Mutating a minibinder against a Propionibacterium flavodoxin

The target is a flavodoxin from Propionibacterium, or possibly one domain of it. Its binding site brings together the start of the chain, the end of an early helix with the loop and strand that follow, and a helical stretch at the C-terminus.

Target sequence: MGNGLVVHFSVHGSTARAARTIASLTGADIVGIRPVVPYDADPRHHGALLARVRRERAAGLRPELVDDIDPAGHDPIFLGHPLRDGAPPMPVCGFLEQHDLSGRRIAPFNTHLGGGDGGTYAMIARLAPGATILEGLPIQSDAAAAGAHQQIAAWLRGVLGVFRTVGEMIVRYG

Starting binder, 70 residues in three helices: SELLKQQDEYLEGMSLRNLRNLLRSFEKFYKKMQKNPKATKEDLEMMKQIIDLIKKHIKKKEKEEAEKNG

The two are predicted to dock like this:
């Protein structure tokens, strides 16, 4: 079935936690998209975070990344991001543009505080032409820890059709 | 069982790196299940069978890689 990889961008940790759960259930490797200039995760500075996000999107600016994440030889790609201002974060857009994902399966997931997927999966599809976009999973951040395990396990059964029994045990005993 | 046959086919397609990651993860979860008083004998046995199946596929791929490198 392949050599899976979880690629995620996270500012406050919710998306990173979901990414770790996916990796634990699938055996996929996991890597974070890390901008050279980190986003400020301090909730006391949330206004400055949003101003940066809006400024970068308005300018079409793809922040420079610390690592050249190489998706070569990996399939499927689980791609995770927080929903910010109705779009995929600019670091995610930069990652997608820097790599040819033709012929790959991309399973998108996102964290949100009520906006669902925000239409971001269609934008991911446009930024990864030739990739097959699998059914995505929007995860509500503020309910995330306990309920996210159950949602992720159910989603992975639907998307990959595997480990139905283990998914049921994680729901029961996790 | 038919469920284990489907899981066997899935594991056959996995990379050795992903199989080793999966084994590590499932062994941790199995230890957690063993400490849970609500875990049934049937669930523990099924999890053990899945772990053994993962180990079988790891050994198979290690042998194949050793033959290619020898």
């Amino acid at each position: 079935m392949g050599n899976g990889l979880v690629v995620h961008f996270s500012v406050h940790g919710s998306t990173a936690r979901a990414a770790r759960t996916i990796a634990s259930l699938t055996g996929a490797d996991i890597v974070g998209i890390r901008p050279v200039v980190p986003y400020d995760a301090d909730p006391r500075h949330h206004g400055a975070l949003l101003a940066r996000v809006r400024r970068e999107r308005a300018a079409g600016l793809r922040p420079e990344l610390v690592d050249d994440i190489d998706p070569a030889g990996h399939d499927p790609i689980f791609l995770g991001h927080p929903l910010r201002d109705g779009a995929p974060p600019m670091p995610v857009c930069g990652f997608l543009e820097q790599h040819d994902l033709s012929g790959r399966r991309i399973a998108p997931f996102n964290t949100h505080l009520g906006g669902g997927d925000g239409g971001t999966y269609a934008m991911i599809a446009r930024l990864a032409p030739g990739a097959t976009i699998l059914e995505g999973l929007p995860i509500q951040s503020d309910a995330a820890a306990a309920g996210a395990h159950q949602q992720i396990a159910a989603w992975l059964r639907g998307v990959l059709g595997v480990f139905r029994t283990v998914g049921e045990m994680i729901v029961r005993y996790g | 069982s038919e469920l284990l046959k489907q899981q066997d086919e899935y594991l056959e397609g996995m990379s050795l790196r992903n199989l080793r990651n999966l084994l590590r993860s499932f062994e941790k979860f199995y230890k957690k299940m063993q400490k849970n008083p609500k875990a049934t004998k049937e669930d523990l046995e099924m999890m053990k069978q899945i772990i053994d199946l993962i180990k079988k596929h790891i050994k198979k791929k290690e042998k194949e890689e050793a033959e290619k490198n020898g």

All structures and binding outcomes here are computed predictions, not measurements. Each step mutates the parent, meaning the best binder so far, and is judged against it. Mutated positions always belong to the binder.

Step 1. Is binding better after Phe26→Tyr, or not? Result: better, the prediction says. In helix 2, Phe26 lies against target Phe163 and Val166. Tyrosine keeps the Val166 contact, trades Phe163 for target Leu25, and hydrogen-bonds to the Leu25 backbone. Binder Gln7 and Leu11 also lose contact with Phe163. The gain probably comes from keeping an aromatic ring while adding a hydroxyl that finds a partner. Tyr26 is carried forward.

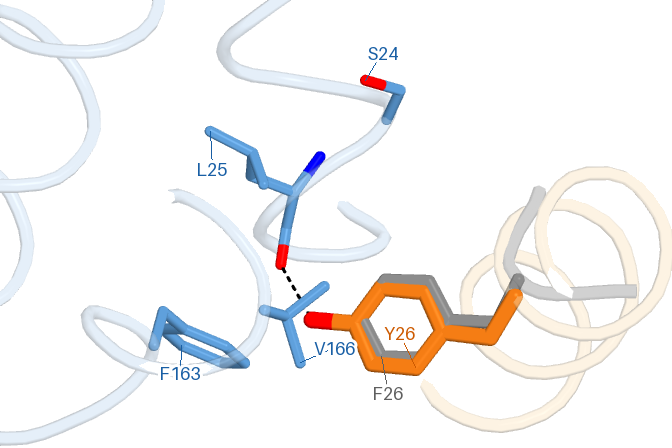
Phe26→Tyr near target Leu25, Phe163 and Val166, with the old side chain gray, the new one orange and target residues blue. In every panel, a dashed line is a polar contact in that particular model; some don't hold up in repeat predictions, and the text doesn't count them.

Step 2. With Gln7→Tyr/Met47→Gln, does the binder become less sticky toward the target? Result: yes, it is predicted to be less sticky. In helix 1, Gln7 only grazes target Val162 and Phe163, whereas tyrosine settles against Phe163. In helix 3, Met47 meets target Val166 and Met169, but glutamine retains only Met169. Lost nonpolar contact may outweigh the new ring contact, though this step cannot separate the two mutations. Neither is kept.

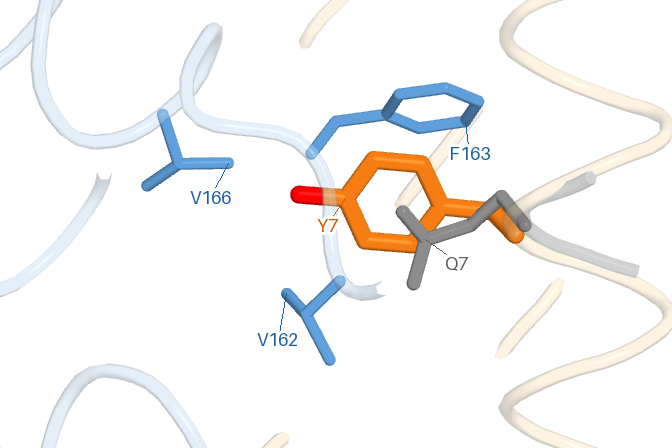
Gln7→Tyr beside target Val162, Phe163 and Val166.

Step 3. Does the Met14→Ile variant bind the target more tightly than the parent does? Result: yes, more tightly in the model. Met14, in the loop after helix 1, merely brushes target Met1, Gly2 and Thr26. Isoleucine rests against target Gly2 and Gly27. Backbone hydrogen bonding to Gly2 shifts from binder Gly13 and Ser15 to binder Tyr10, and binder Gln7 gains a bond to the target's Val162 backbone. A compact, branched side chain may fit well against the exposed backbone of glycines. Ile14 joins the parent.

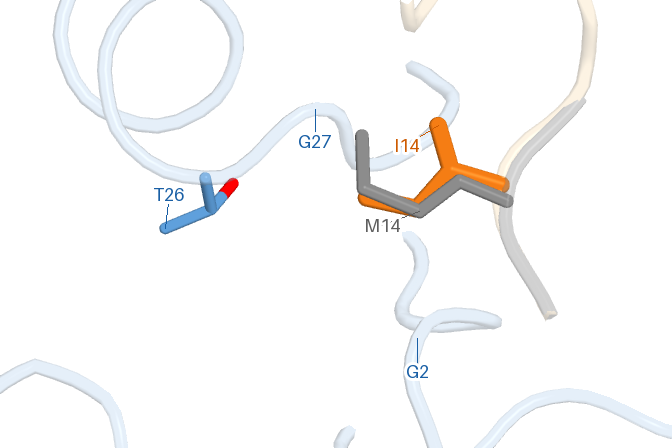
Met14→Ile near target Gly2, Thr26 and Gly27, with the old binder laid onto the new pose.

Step 4. What is the verdict on Met47→Gln alone: tighter, looser or the same binding? Result: much looser, as predicted. Methionine lies against target Val166 and Met169, while glutamine hardly reaches Met169. The new hydrogen bonds of binder Gln7 and Tyr10 also disappear. A polar amide seems a poor match for this greasy patch, which suggests that it contributed to the loss in step 2. Met47 stays.

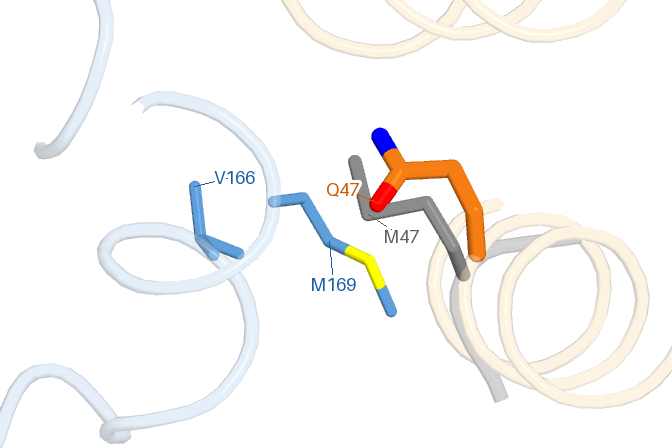
Met47→Gln beside target Val166 and Met169.

Step 5. Is binding better after Phe29→Arg, or not? Result: not better; it is predicted to be far worse. The ring of Phe29, in helix 2, contacts target Met169, Ile170 and Tyr173. Arginine retains only Ile170 and adds a hydrogen bond to the backbone of target Gly174. That bond apparently cannot repay the loss of a broad hydrophobic contact. The parent keeps Phe29.

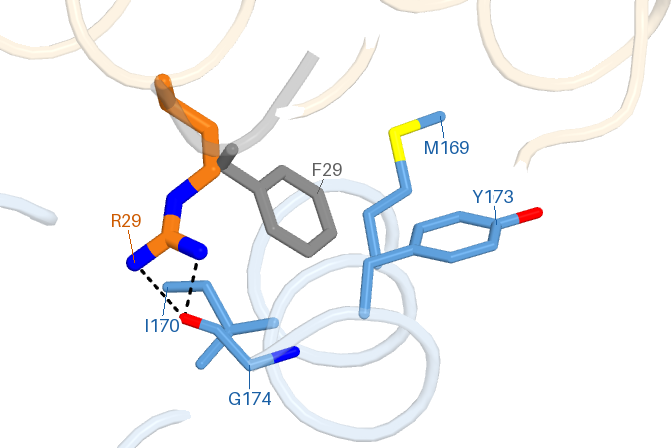
Phe29→Arg among target Met169, Ile170, Tyr173 and Gly174.

Step 6. Does Leu22→His make the binder less sticky? Result: yes, far less sticky by prediction. Leu22, in helix 2, nestles against target Leu25 and Thr26. With histidine, the model cannot place the binder reliably, so there are no new contacts to interpret. A polar ring may be ill suited to a spot that holds an aliphatic side chain. The mutation is dropped.

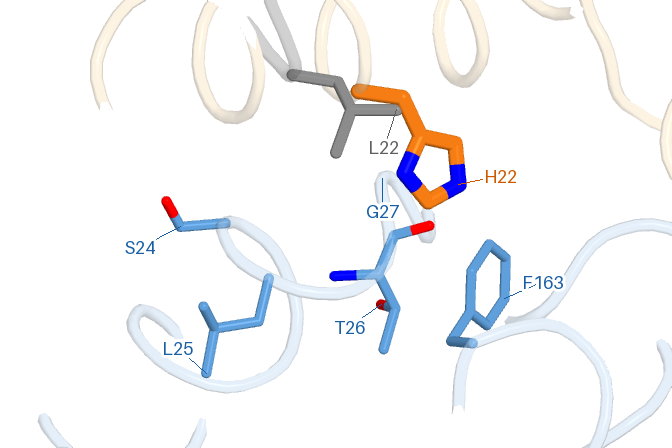
Leu22→His near target Leu25, Thr26, Gly27 and Phe163.

Step 7. Does the Ala39→Thr variant bind more tightly than the parent? Result: no, it is expected to bind much less tightly. In the loop between helices 2 and 3, both alanine and threonine touch target Tyr173. Farther away, binder Leu3 leaves target Thr165, and binder Gln7 and Tyr10 lose their hydrogen bonds to the target's backbone. The local contacts do not explain the loss, although a branched side chain might disturb the loop. Ala39 remains.

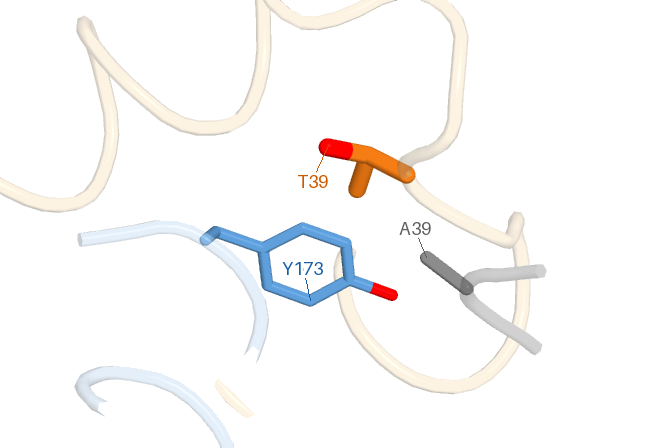
Ala39→Thr beside target Tyr173.

Step 8. Is binding tighter, looser or the same with Leu3→Gln/Ile58→Val? Result: tighter, according to the model. Near the start of helix 1, Leu3 touches target Thr165. Glutamine preserves that contact and adds hydrogen bonds to the backbone of target Gly161 and Val162. Position 58, in helix 3, has no lasting target contact as either residue. Binder Met46 gains contact with Thr165, while binder Met47 eases away from target Met169. An amide pairing with exposed loop backbone is a plausible cause, but neither mutation is tested alone. Both are carried forward.

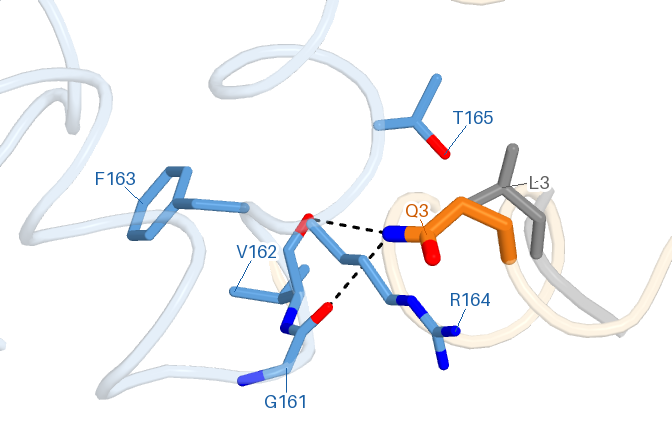
Leu3→Gln near target Gly161, Val162 and Thr165.

Step 9. Is binding better after Gln6→Glu, or not? Result: no, the computed binding is far worse. Either residue at this helix 1 position only skims target Gly161 and Val162, but neighboring binder Gln7 loses its hydrogen bond to the Val162 backbone. These small changes hardly explain so large a loss. One possibility is that a negative charge is unwelcome near the loop's backbone carbonyls. Gln6 is retained.

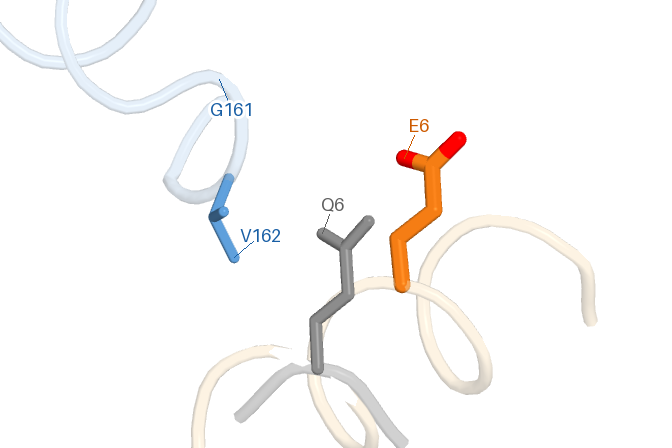
Gln6→Glu beside target Gly161 and Val162.

Step 10. With Asn18→Ser, does the binder become less sticky? Result: yes, less sticky in the prediction. Asn18, in helix 2, touches target Gly27 and hydrogen-bonds to both its backbone and target Asp29. Serine keeps the Gly27 contact and the Asp29 bond but loses the backbone bond. Binder Tyr10 also lets go of target Gly2. The longer amide probably bridges partners that a short hydroxyl cannot reach together. Asn18 stays.

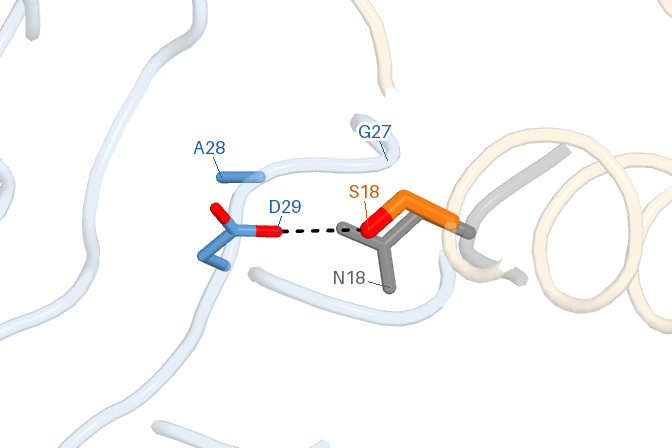
Asn18→Ser near target Gly27, Ala28 and Asp29.

Step 11. Does the Ile14→Ser variant bind more tightly than the parent? Result: no, its modelled binding is much weaker. Isoleucine covers target Gly2 and Gly27, whereas serine makes no sustained contact. Binder Gln3 also loses its hold on target Gly161, Val162 and Thr165, although binder Arg17 gains a salt bridge to target Asp29. Together with step 3, this suggests that the position needs nonpolar bulk of the right shape. The parent keeps Ile14.

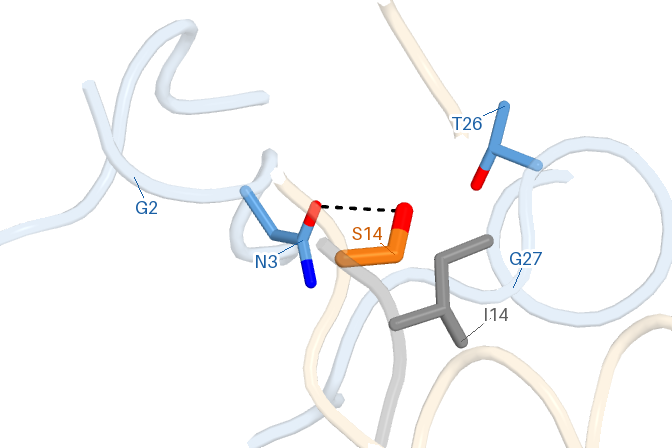
Ile14→Ser near target Gly2, Asn3, Thr26 and Gly27.

Step 12. What is the verdict on Tyr26→Ile: tighter, looser or the same? Result: looser, in the calculation. Tyrosine spans target Leu25 and Val166 and hydrogen-bonds to the Leu25 backbone. Isoleucine has only a glancing contact with Val166. Hydrophobic character alone seems insufficient, since tyrosine, with its reach and its hydroxyl, outdoes both isoleucine and phenylalanine here. Tyr26 remains.

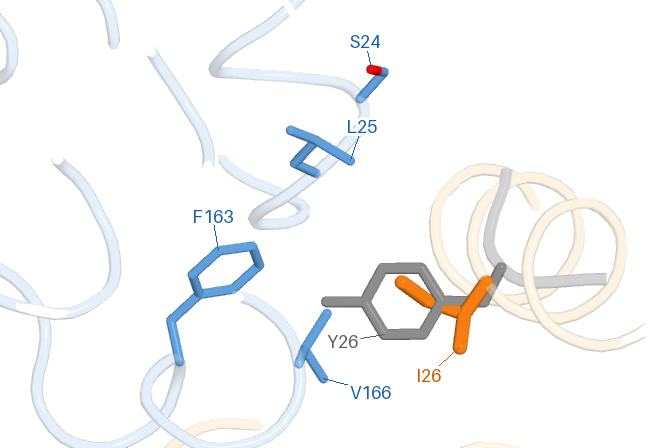
Tyr26→Ile near target Leu25, Phe163 and Val166.

Step 13. Is binding better after Lys32→Phe, or not? Result: not better; predicted binding is about unchanged. Lys32, in helix 2, touches the target's terminal Gly174 and hydrogen-bonds to its backbone. Phenylalanine gives up the bond but lies against both Gly174 and target Tyr173. At this edge of the site, the polar and aromatic contacts may be worth about the same. The parent keeps Lys32.

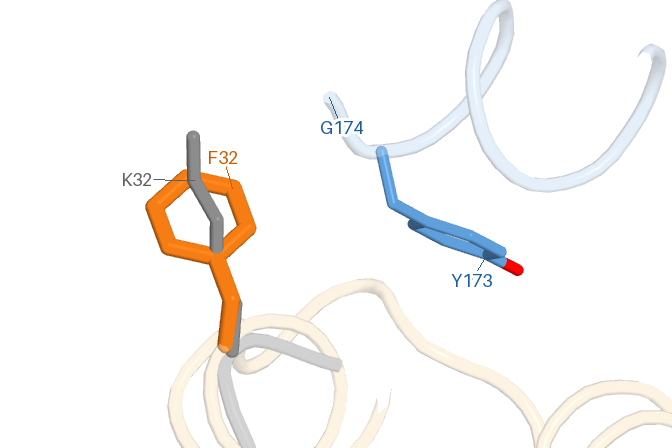
Lys32→Phe beside target Tyr173 and Gly174.

Step 14. Does Leu22→Gln/Met33→Leu leave the binder less sticky? Result: yes, it is expected to be far less sticky. Gln22 still touches target Thr26 but swaps leucine's nonpolar contact with target Leu25 for a hydrogen bond to its backbone. Farther along helix 2, Met33 reaches target Met169 and Tyr173, while leucine reaches only Tyr173. Binder Gln3 loses its contacts too. Both mutations reduce hydrophobic contact, so either or both could be responsible. Neither is kept.

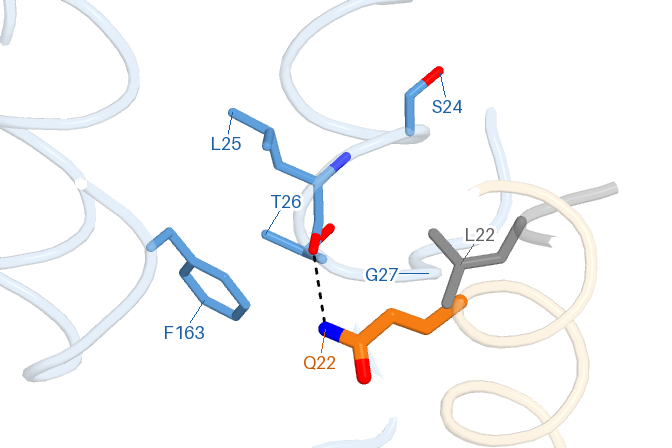
Leu22→Gln near target Leu25, Thr26, Gly27 and Phe163.

Step 15. Does the Leu22→Asn variant bind more tightly than the parent? Result: no, the model has it binding far less tightly. Leucine's contacts with target Leu25 and Thr26 vanish, and asparagine finds no stable replacement. Binder Gln3 and Gln7 also lose their hydrogen bonds to the target's backbone. Asparagine is close to leucine in size, so polarity is the likely problem, consistent with the histidine and glutamine variants. Leu22 stays.

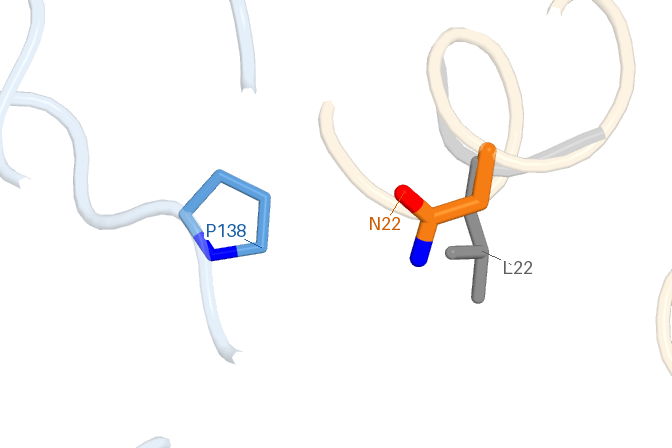
Leu22→Asn with target Pro138 drawn and the old binder laid onto the new pose.

Step 16. Is binding tighter, looser or the same with Gln7→Glu? Result: much looser, by prediction. Gln7 touches target Val162 and hydrogen-bonds to its backbone. Glutamate keeps the contact without the bond, and binder Gln3 loses target Gly161, Val162 and Thr165. Unlike an amide, a carboxylate cannot donate a hydrogen bond. Its charge may also be unfavorable beside this loop, as suspected in step 9. Gln7 is retained.

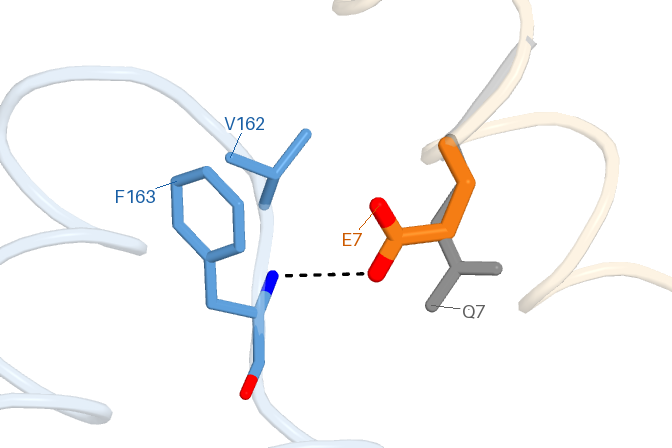
Gln7→Glu near target Val162 and Phe163, with the old binder laid onto the new pose.

Step 17. Is binding better after Met47→Arg, or not? Result: no, it is computed to be far worse. In this parent, Met47 only brushes target Met169. The arginine variant has no dependable modelled placement, so contacts cannot explain the result. As with glutamine, a polar group may be poorly tolerated beside this hydrophobic patch, or it may upset the binder's own helix packing. Met47 stays.

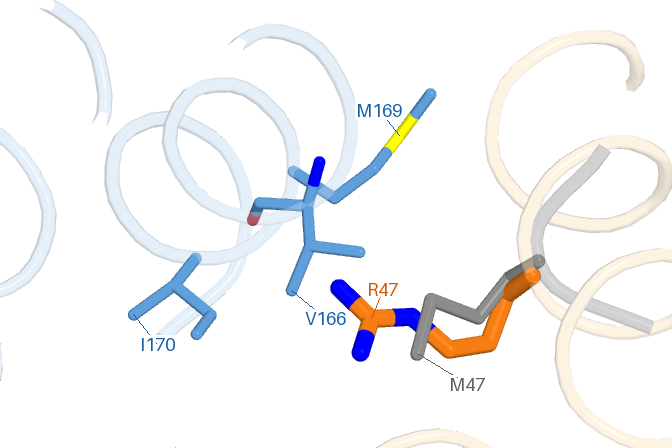
Met47→Arg near target Val166, Met169 and Ile170, with the variant laid onto the earlier design's pose.

The best design overall is the one from step 8, carrying Leu3→Gln/Met14→Ile/Phe26→Tyr/Ile58→Val. It is predicted to bind far better than the starting binder, and its interface is modelled with confidence.

Final binder: SEQLKQQDEYLEGISLRNLRNLLRSYEKFYKKMQKNPKATKEDLEMMKQIIDLIKKHVKKKEKEEAEKNG

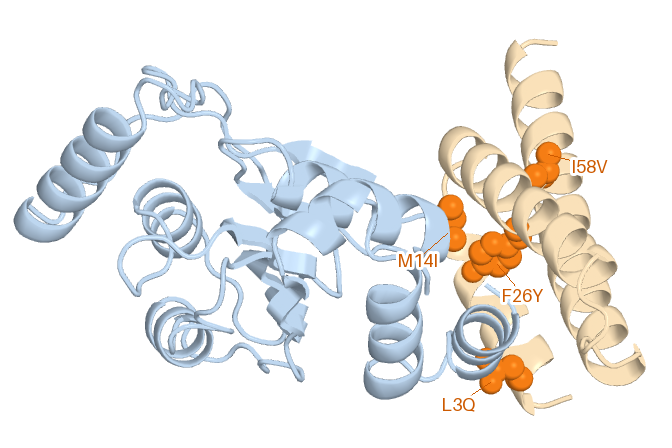
The whole final complex, with the target pale blue, the binder pale orange and side chains that differ from the start shown as orange spheres.

What does this target want from a binder? Along its nonpolar surface, the predictions favor hydrophobic side chains of suitable shape: binder Ile14 against target Gly2 and Gly27, Leu22 against target Leu25 and Thr26, Phe29 against target Met169, Ile170 and Tyr173, and Met47 near target Met169. At binder position 26 they favor tyrosine, which combines ring contact with a hydrogen bond to the target's Leu25 backbone.

Where the target exposes its backbone, the predictions favor neutral amides: binder Asn18 at target Gly27 and Asp29, Gln7 at target Val162, and probably Gln3 at target Gly161 and Val162. Binder Tyr10, which contacts both ends of the target chain, and binder Asp43, which forms a salt bridge with target Arg172, also contribute to the modelled interface but are untested. Binder position 32 accepts either lysine or phenylalanine.

The predictions argue against glutamate at binder positions 6 and 7, polar or charged replacements at 14, 22, 29 and 47, shorter side chains at 18 and 26, and threonine in place of Ala39. Above all, they do not favor giving up a well-fitted hydrophobic contact to gain a hydrogen bond.